# Side-chain changes in a minibinder against a Bacillales acetyltransferase

A phenylalanine in a loop near the end of the target's chain is our landmark for this site. The target was a ribosomal protein N-acetylase from Bacillales, and the binder was a 67-residue miniprotein with two helices and a short tail. All the structures and binding outcomes here were computed predictions, and none was measured.

Target sequence: MMITIEKLSIQDAASLFQFEVRNRAFFEKSVPSRGDAYYQYDHFLRGLQALLDEQAQGISFFGLIKNSQGDILGRINLVDIEKDEGIGHLGYRVGEDTAGKGVASQALKVFLEGHVPHLNVRMICAKTTPDNISSQKVLLKNGFEHYDMESETPDDFLHYRLCVV

Starting binder: MELTVEERRRLAYRRAAEQQFPRLLREFEERRRRAGAASPRATPEDLAEIREDAVRNVLESVQILPE

Predicted complex (target, then binder):
Amino acid sequence: MMITIEKLSIQDAASLFQFEVRNRAFFEKSVPSRGDAYYQYDHFLRGLQALLDEQAQGISFFGLIKNSQGDILGRINLVDIEKDEGIGHLGYRVGEDTAGKGVASQALKVFLEGHVPHLNVRMICAKTTPDNISSQKVLLKNGFEHYDMESETPDDFLHYRLCVV
Amino acid sequence: MELTVEERRRLAYRRAAEQQFPRLLREFEERRRRAGAASPRATPEDLAEIREDAVRNVLESVQILPE
Repeated sequence: MMITIEKLSIQDAASLFQFEVRNRAFFEKSVPSRGDAYYQYDHFLRGLQALLDEQAQGISFFGLIKNSQGDILGRINLVDIEKDEGIGHLGYRVGEDTAGKGVASQALKVFLEGHVPHLNVRMICAKTTPDNISSQKVLLKNGFEHYDMESETPDDFLHYRLCVV
Repeated sequence: MELTVEERRRLAYRRAAEQQFPRLLREFEERRRRAGAASPRATPEDLAEIREDAVRNVLESVQILPE
């Protein structure tokens, strides 16, 4: 499947909203609900503007994973980019109809090769849960390395990092 | 009672959001101080909204969901 990653813009509002509505039940299996208010379009738009403001400040990149027809298949983000240290934090999700087709791994490769060099980062951190074997494999396949957090506040995640130069 | 895999996953992200809460609360009260509020302290209603914001921030930024 041919995919592209496009930086989120205001023109994406309606299609992203429909993607999130369509996949709500699927995502809520894995994450807490955003709540019913989020799924009202005017409330959604206020949240979208906040994401666009983060992009304008250079502290986040919110990517849309699209097929050749322009349909949104998922999201891939680099957030909380620390300009001085060059560290950013990866997140992604793919829709239910796209899951299990290797799209997340392909999207991460495209993102790392085509977008990350322009984001002024030297290291990408990611985390996922121990039961999420497929995402652990996606991260490892794309060069991420598992590491143990030295923290007095243990969490429920496996932590990964990728040095980008 | 044993949690399902999905319940454990949701709990992990909820705990991640809870870890954001002290920072978000400090930022909320500092913004009110800078704006000159006589009482910058968050009300119980404010605390509930800040917790909801913490969940949304995690959901918009850093989750990696199963494929």

Each design made one change to the current lead, initially the starting binder, and only improvements were carried forward.

Design 1. We begin with Arg10Ala, in the binder's first helix. The arginine had hydrogen-bonded to the backbone of target Glu28 and Lys29 and rested against Ser30 and Val31. The predicted effect on binding was neutral. Alanine only grazed target Pro32, but binder Arg9 picked up hydrogen bonds to the backbone of target Lys29 and Ser30, which may have compensated.

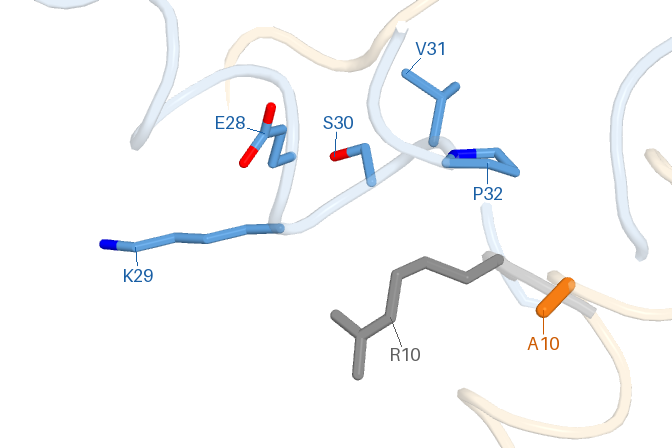
Arg10Ala, with the old side chain in gray, the new one in orange, and target Glu28 through Pro32 in blue. Throughout, dashed lines are the polar contacts of just the one model drawn; the text goes by what most predictions agree on, which may be fewer bonds.

Design 2. Val62Ile enlarged a tail residue that had lightly brushed target Val79, Leu90 and Gly91. The computed outcome for engagement was no change. Isoleucine reached target Lys127 and our landmark, Phe157, so extra nonpolar contact here apparently offered little.

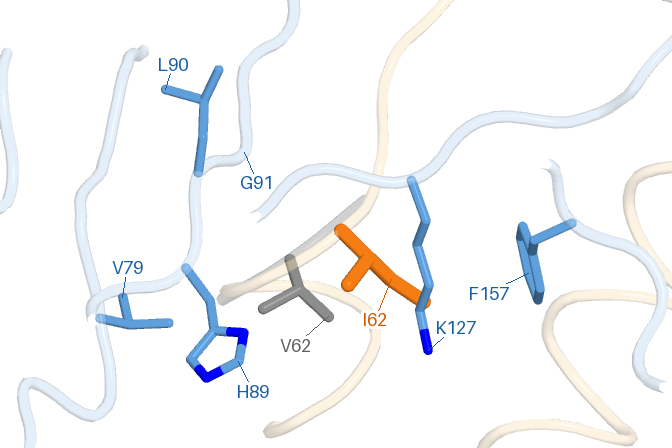
Val62Ile among target Val79, Leu90, Gly91, Lys127 and Phe157.

Design 3. Arg10Trp put a large ring in place of the arginine that bonded to the backbone of target Glu28 and Lys29. Predicted affinity was maintained. Tryptophan leaned on target Pro32 but gave up Ser30 and Val31, while binder Arg9 again found the target backbone. The trade seems to have been even.

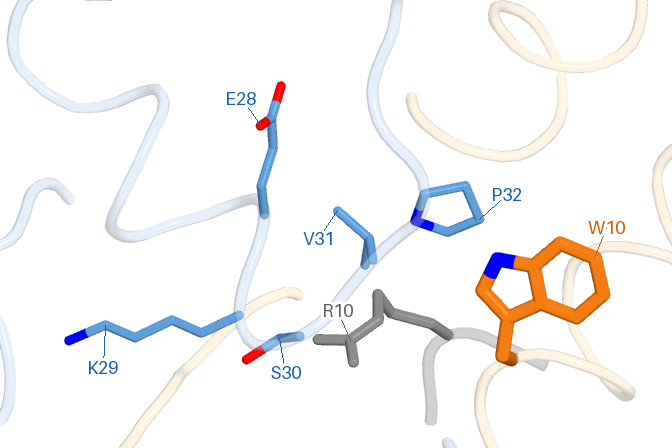
Arg10Trp beside target Glu28 through Pro32.

Design 4. Arg10Met offered a flexible, uncharged side chain where arginine had touched target Glu28 through Val31. Modelled binding improved, and this became the current lead. Methionine lay along target Ser30, Val31 and Pro32 together, which none of the other three residues had done. That fit probably explained the gain, since binder Arg9's new backbone bonds had also appeared with alanine and tryptophan.

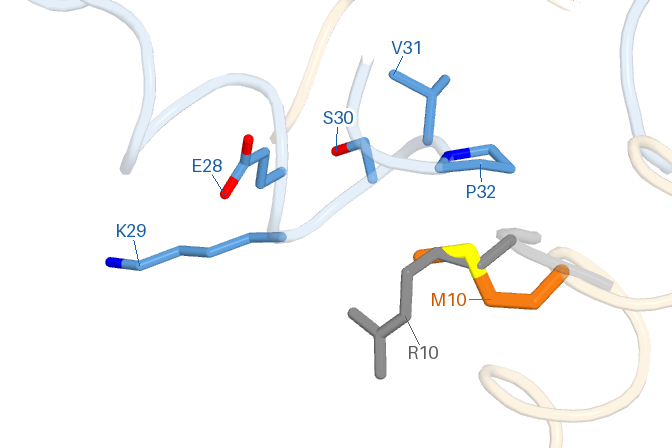
Arg10Met beside target Glu28 through Pro32.

Design 5. Ala16Leu added bulk where the first helix met target Phe157. This binder was predicted to bind about as strongly as the current lead. Leucine sat against the same ring and found no further partner, suggesting that alanine already supplied the useful contact.

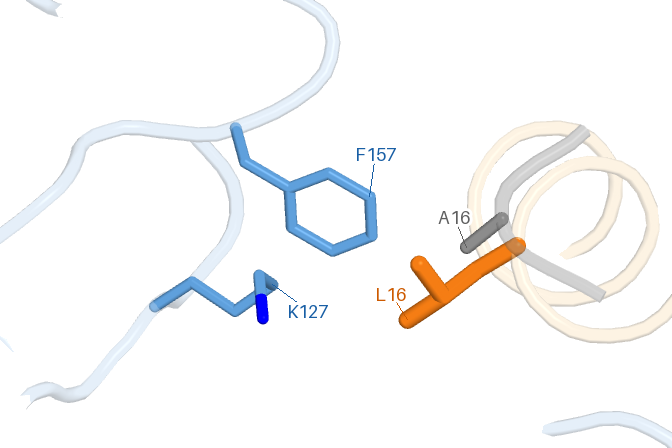
Ala16Leu with target Lys127 and Phe157.

Design 6. Arg14Lys altered a first-helix residue that, in the current lead, only skimmed target Pro32. With lysine in place, the modelled target was engaged about as well as before. Lysine kept both the positive charge and the glancing contact, so the target presumably saw little difference.

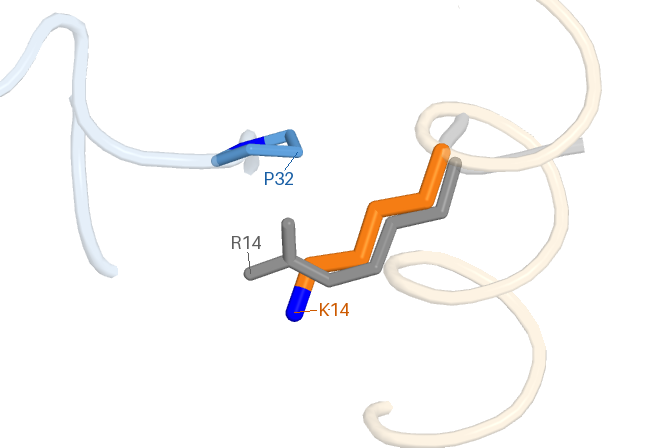
Arg14Lys near target Pro32.

Design 7. Gln19Arg came farther along that helix, where glutamine had made faint contact with target Thr153 and Pro154. The call on predicted binding was neutral. Arginine just reached target Asp155 without forming a salt bridge, and was probably too peripheral for its charge to matter.

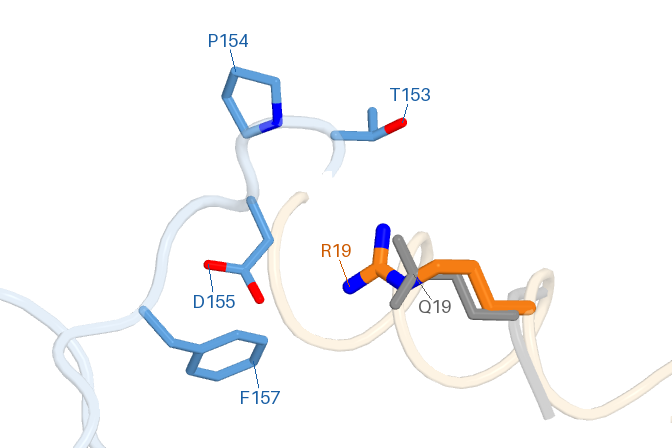
Gln19Arg near target Thr153, Pro154, Asp155 and Phe157.

Design 8. Ile64Tyr took us back to the tail. In the current lead, isoleucine lay against target Val31 and Arg93, with a backbone-to-backbone hydrogen bond to Tyr92. Computed engagement was essentially unchanged. Tyrosine kept that bond and settled against target Phe27, Ser30 and Val31, apparently exchanging one adequate patch of contact for another.

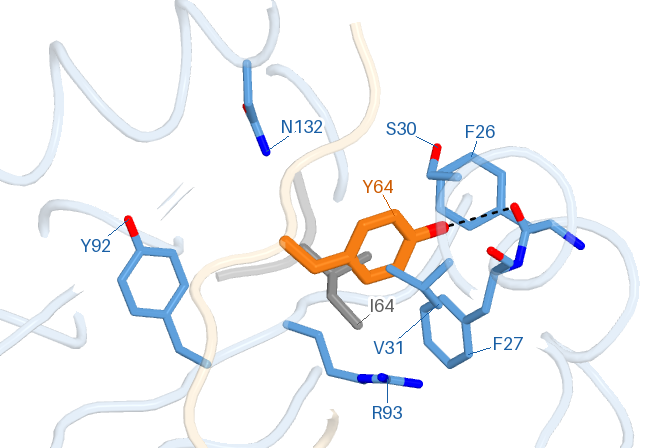
Ile64Tyr among target Phe27, Ser30, Val31, Tyr92 and Arg93.

Design 9. Leu65Gln made the next tail position polar, removing a leucine that touched target Ala104 and Ser134. Expected affinity held steady. Glutamine met target Val94 instead, which suggested that the leucine's particular contacts contributed little.

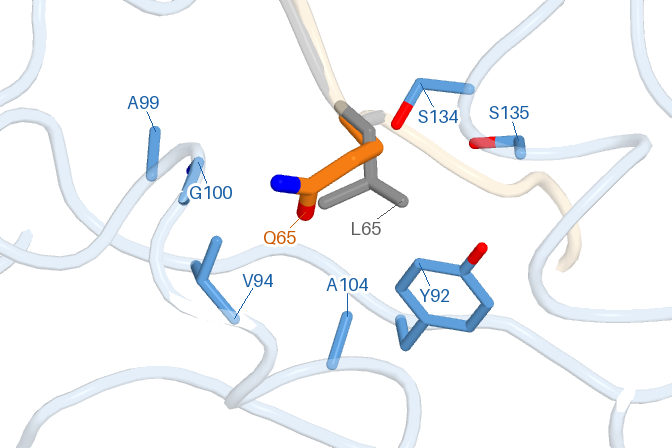
Leu65Gln with target Val94, Ala104 and Ser134.

Design 10. Arg9His replaced a first-helix arginine that bonded to the backbone of target Lys29 and Ser30, lay against Ser30 and Thr129, and formed a salt bridge with Asp131. Relative to the current lead, predicted binding deteriorated. Histidine kept the Ser30 and Thr129 contacts but lost the Lys29 bond and the bridge, probably because it is shorter and mostly uncharged. Binder Arg8 paired with target Asp131 instead, apparently without making up the difference.

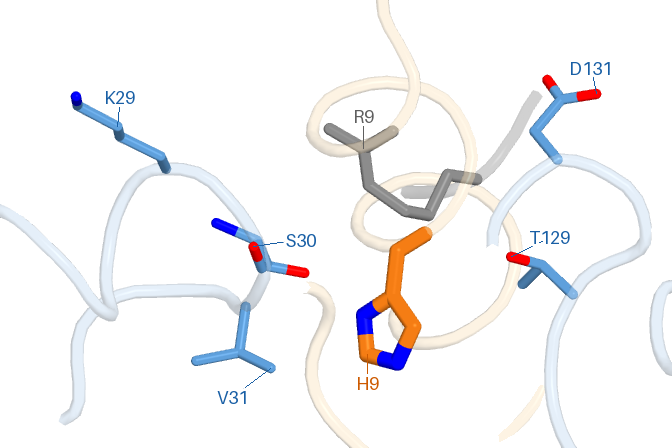
Arg9His with target Lys29, Ser30, Thr129 and Asp131.

Design 11. Val5Pro changed a residue near the start of the first helix that rested on target Asp131. This binder was expected to bind about as tightly as the current lead. Proline made the same contact, and it was likely tolerated because a helix's first turn does not need the backbone hydrogen that proline lacks.

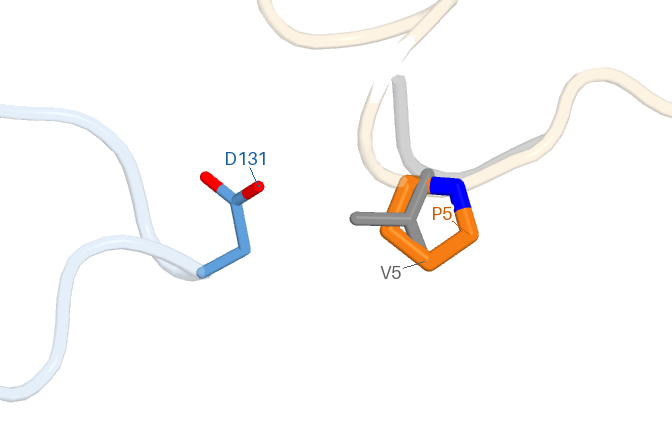
Val5Pro beside target Asp131.

Design 12. Val62Thr exchanged a methyl group for a hydroxyl. By now the valine lay against target Lys127, and its backbone bonded to that of Tyr92. With threonine in place, the target was predicted to be engaged better, and this became the current lead. Threonine kept both contacts, while binder Arg56 gained contact with target Arg34 and Leu51, and binder Leu59 with Arg34. A small polar group may have suited this spot better than valine or isoleucine, but the local contacts did not explain the gain.

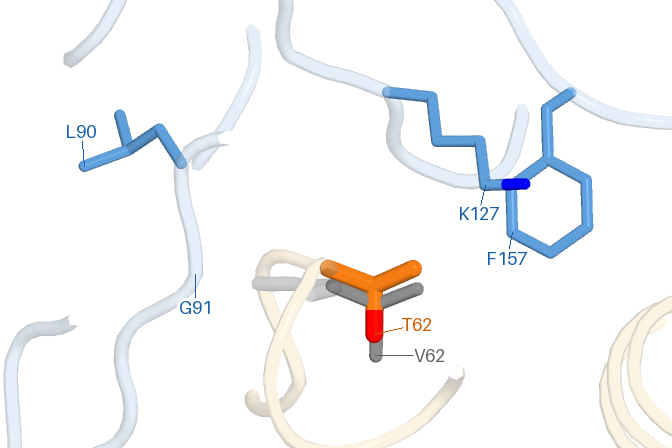
Val62Thr among target Leu90, Gly91, Lys127 and Phe157.

Design 13. Ile64Lys introduced a charge where isoleucine touched target Val31 and Arg93. The predicted effect on binding was unfavorable. Lysine preserved those contacts and the backbone bond to target Tyr92, but brought its positive charge close to Arg93. Repulsion was the likely cause, given that uncharged tyrosine had been tolerated. Binder Arg23 and Asn57 also lost their links to target Asp80.

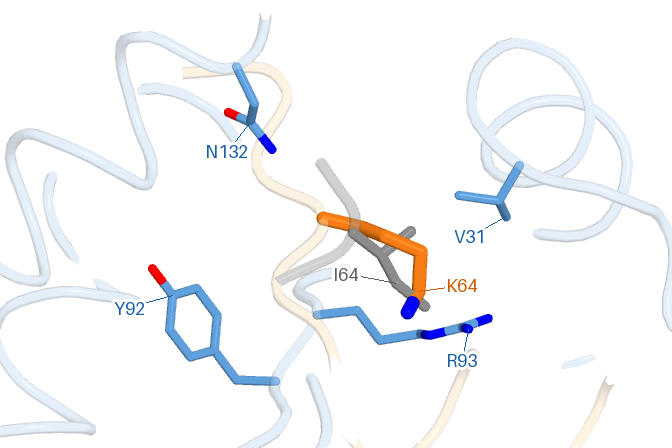
Ile64Lys with target Val31, Tyr92, Arg93 and Asn132.

Design 14. Tyr13Gln replaced a first-helix ring that sat among target Val31, Pro32, Thr129 and Phe157. The computed outcome for engagement was a large loss. Glutamine still touched Val31, Pro32 and Phe157 but no longer Thr129, and binder Arg9 lost its hydrogen bonds to the target backbone. The broad ring had probably filled the space between these target loops, and steadied Arg9, in a way a slim polar chain could not.

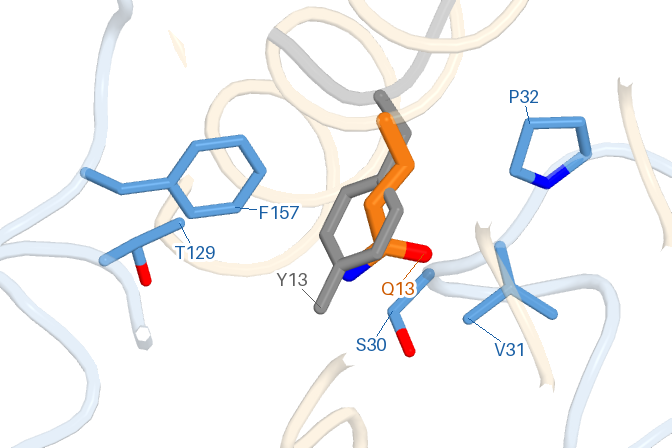
Tyr13Gln among target Val31, Pro32, Thr129 and Phe157.

Design 15. Glu60Asp shortened an acid in the second helix. Glutamate had touched target Leu51 and Phe62, formed a salt bridge with Arg75, and bonded through its backbone to Asn77. Predicted affinity improved, making this the current lead. Aspartate retained only the Phe62 and Asn77 contacts, while binder Gln63 gained a backbone-to-backbone bond with target Lys127. Perhaps the shorter side chain let the tail seat better, outweighing the lost bridge.

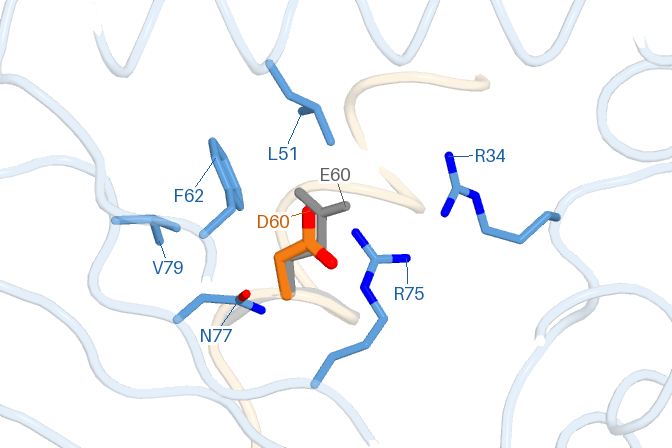
Glu60Asp with target Arg34, Leu51, Phe62, Arg75 and Asn77.

Design 16. Arg56Asn removed a second-helix arginine that lay against target Arg34 and Leu51 and paired with Glu54. Modelled binding stayed about level with the current lead. Target Arg34 now made a hydrogen bond with the asparagine and a salt bridge with binder Asp60. These gains plausibly offset the losses, which included backbone bonds from binder Gln63.

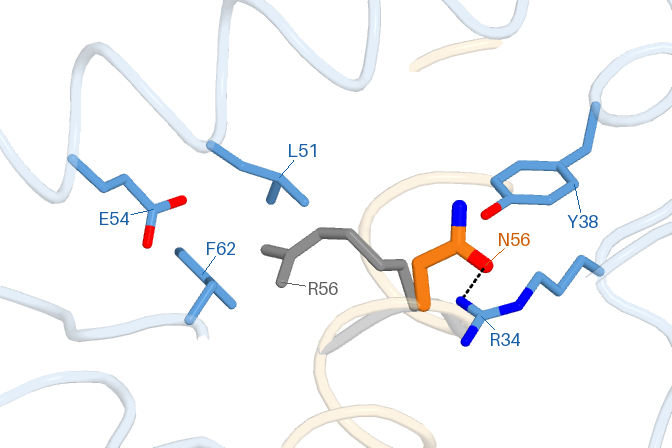
Arg56Asn with target Arg34, Leu51 and Glu54.

Design 17. Arg9Ala trimmed the side chain linking target Ser30, Thr129 and Asp131 to a methyl group. This binder was predicted to bind more weakly than the current lead. Alanine hardly reached Ser30 or Thr129 and made neither the hydrogen bond nor the salt bridge, although binder Arg8 again paired with Asp131. As with histidine, the position seemed to need arginine's reach and charge.

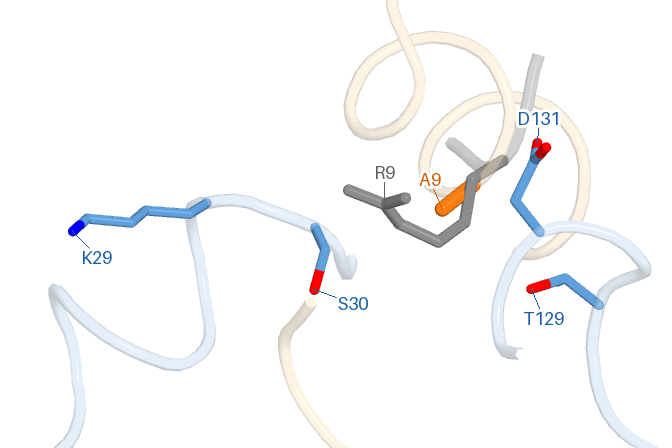
Arg9Ala with target Lys29, Ser30, Thr129 and Asp131.

Design 18. Asp60Thr put a neutral, branched residue where aspartate touched target Phe62 and bonded through its backbone to Asn77. With threonine in place, predicted engagement was worse. The backbone bond survived, but the Phe62 contact went. Binder Arg56 also lost its bridge to target Glu54 and sat close to the like-charged target Arg34, so the acid may have been balancing a positive neighborhood.

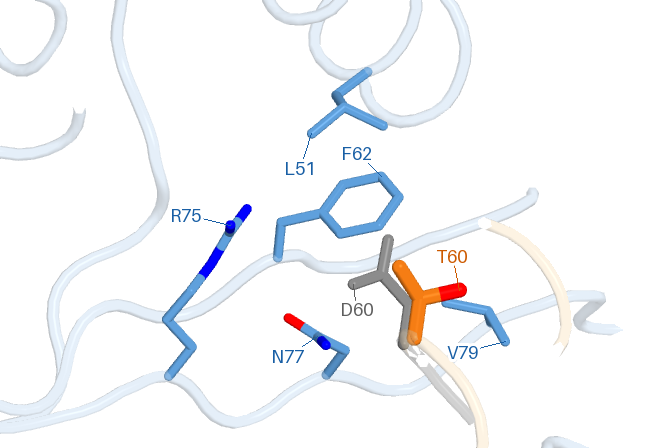
Asp60Thr with target Leu51, Phe62, Arg75 and Asn77.

The best of the series was design 15, carrying Arg10Met+Val62Thr+Glu60Asp. It was predicted to bind far better than the starting binder, and its interface was modelled with confidence.

Its sequence: MELTVEERRMLAYRRAAEQQFPRLLREFEERRRRAGAASPRATPEDLAEIREDAVRNVLDSTQILPE

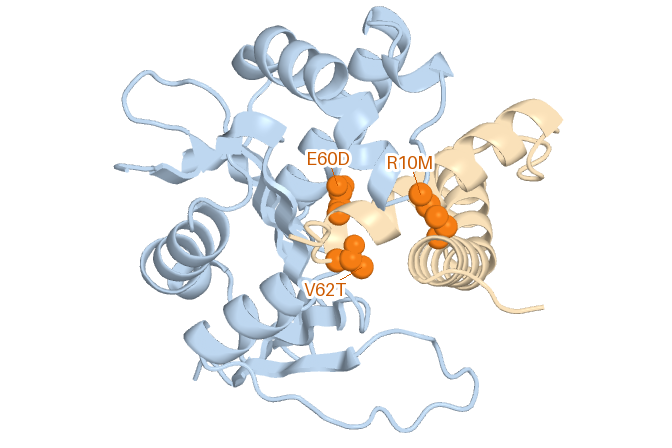
The whole final complex, with the target in pale blue, the binder in pale orange, and the side chains of binder Met10, Asp60 and Thr62 as orange spheres.

So what did this target want? On the binder's first helix, the predictions favored an aromatic Tyr13 between target Val31, Pro32, Thr129 and Phe157, a long, positive Arg9 reaching target Asp131, and a flexible, nonpolar Met10 along target Ser30 to Pro32. Toward the other end of the binder, they favored a short acid at position 60, threonine at 62 and an uncharged, bulky side chain at 64, with the tail's backbone bonded to target Tyr92 and Lys127.

Binder positions 5, 14, 16, 19, 56 and 65 each tolerated the one alternative tried. The predictions argued against shortening Arg9, putting threonine at 60, or placing a positive charge at 64 beside target Arg93, and most strongly against trading the ring of binder Tyr13 for a slim polar side chain.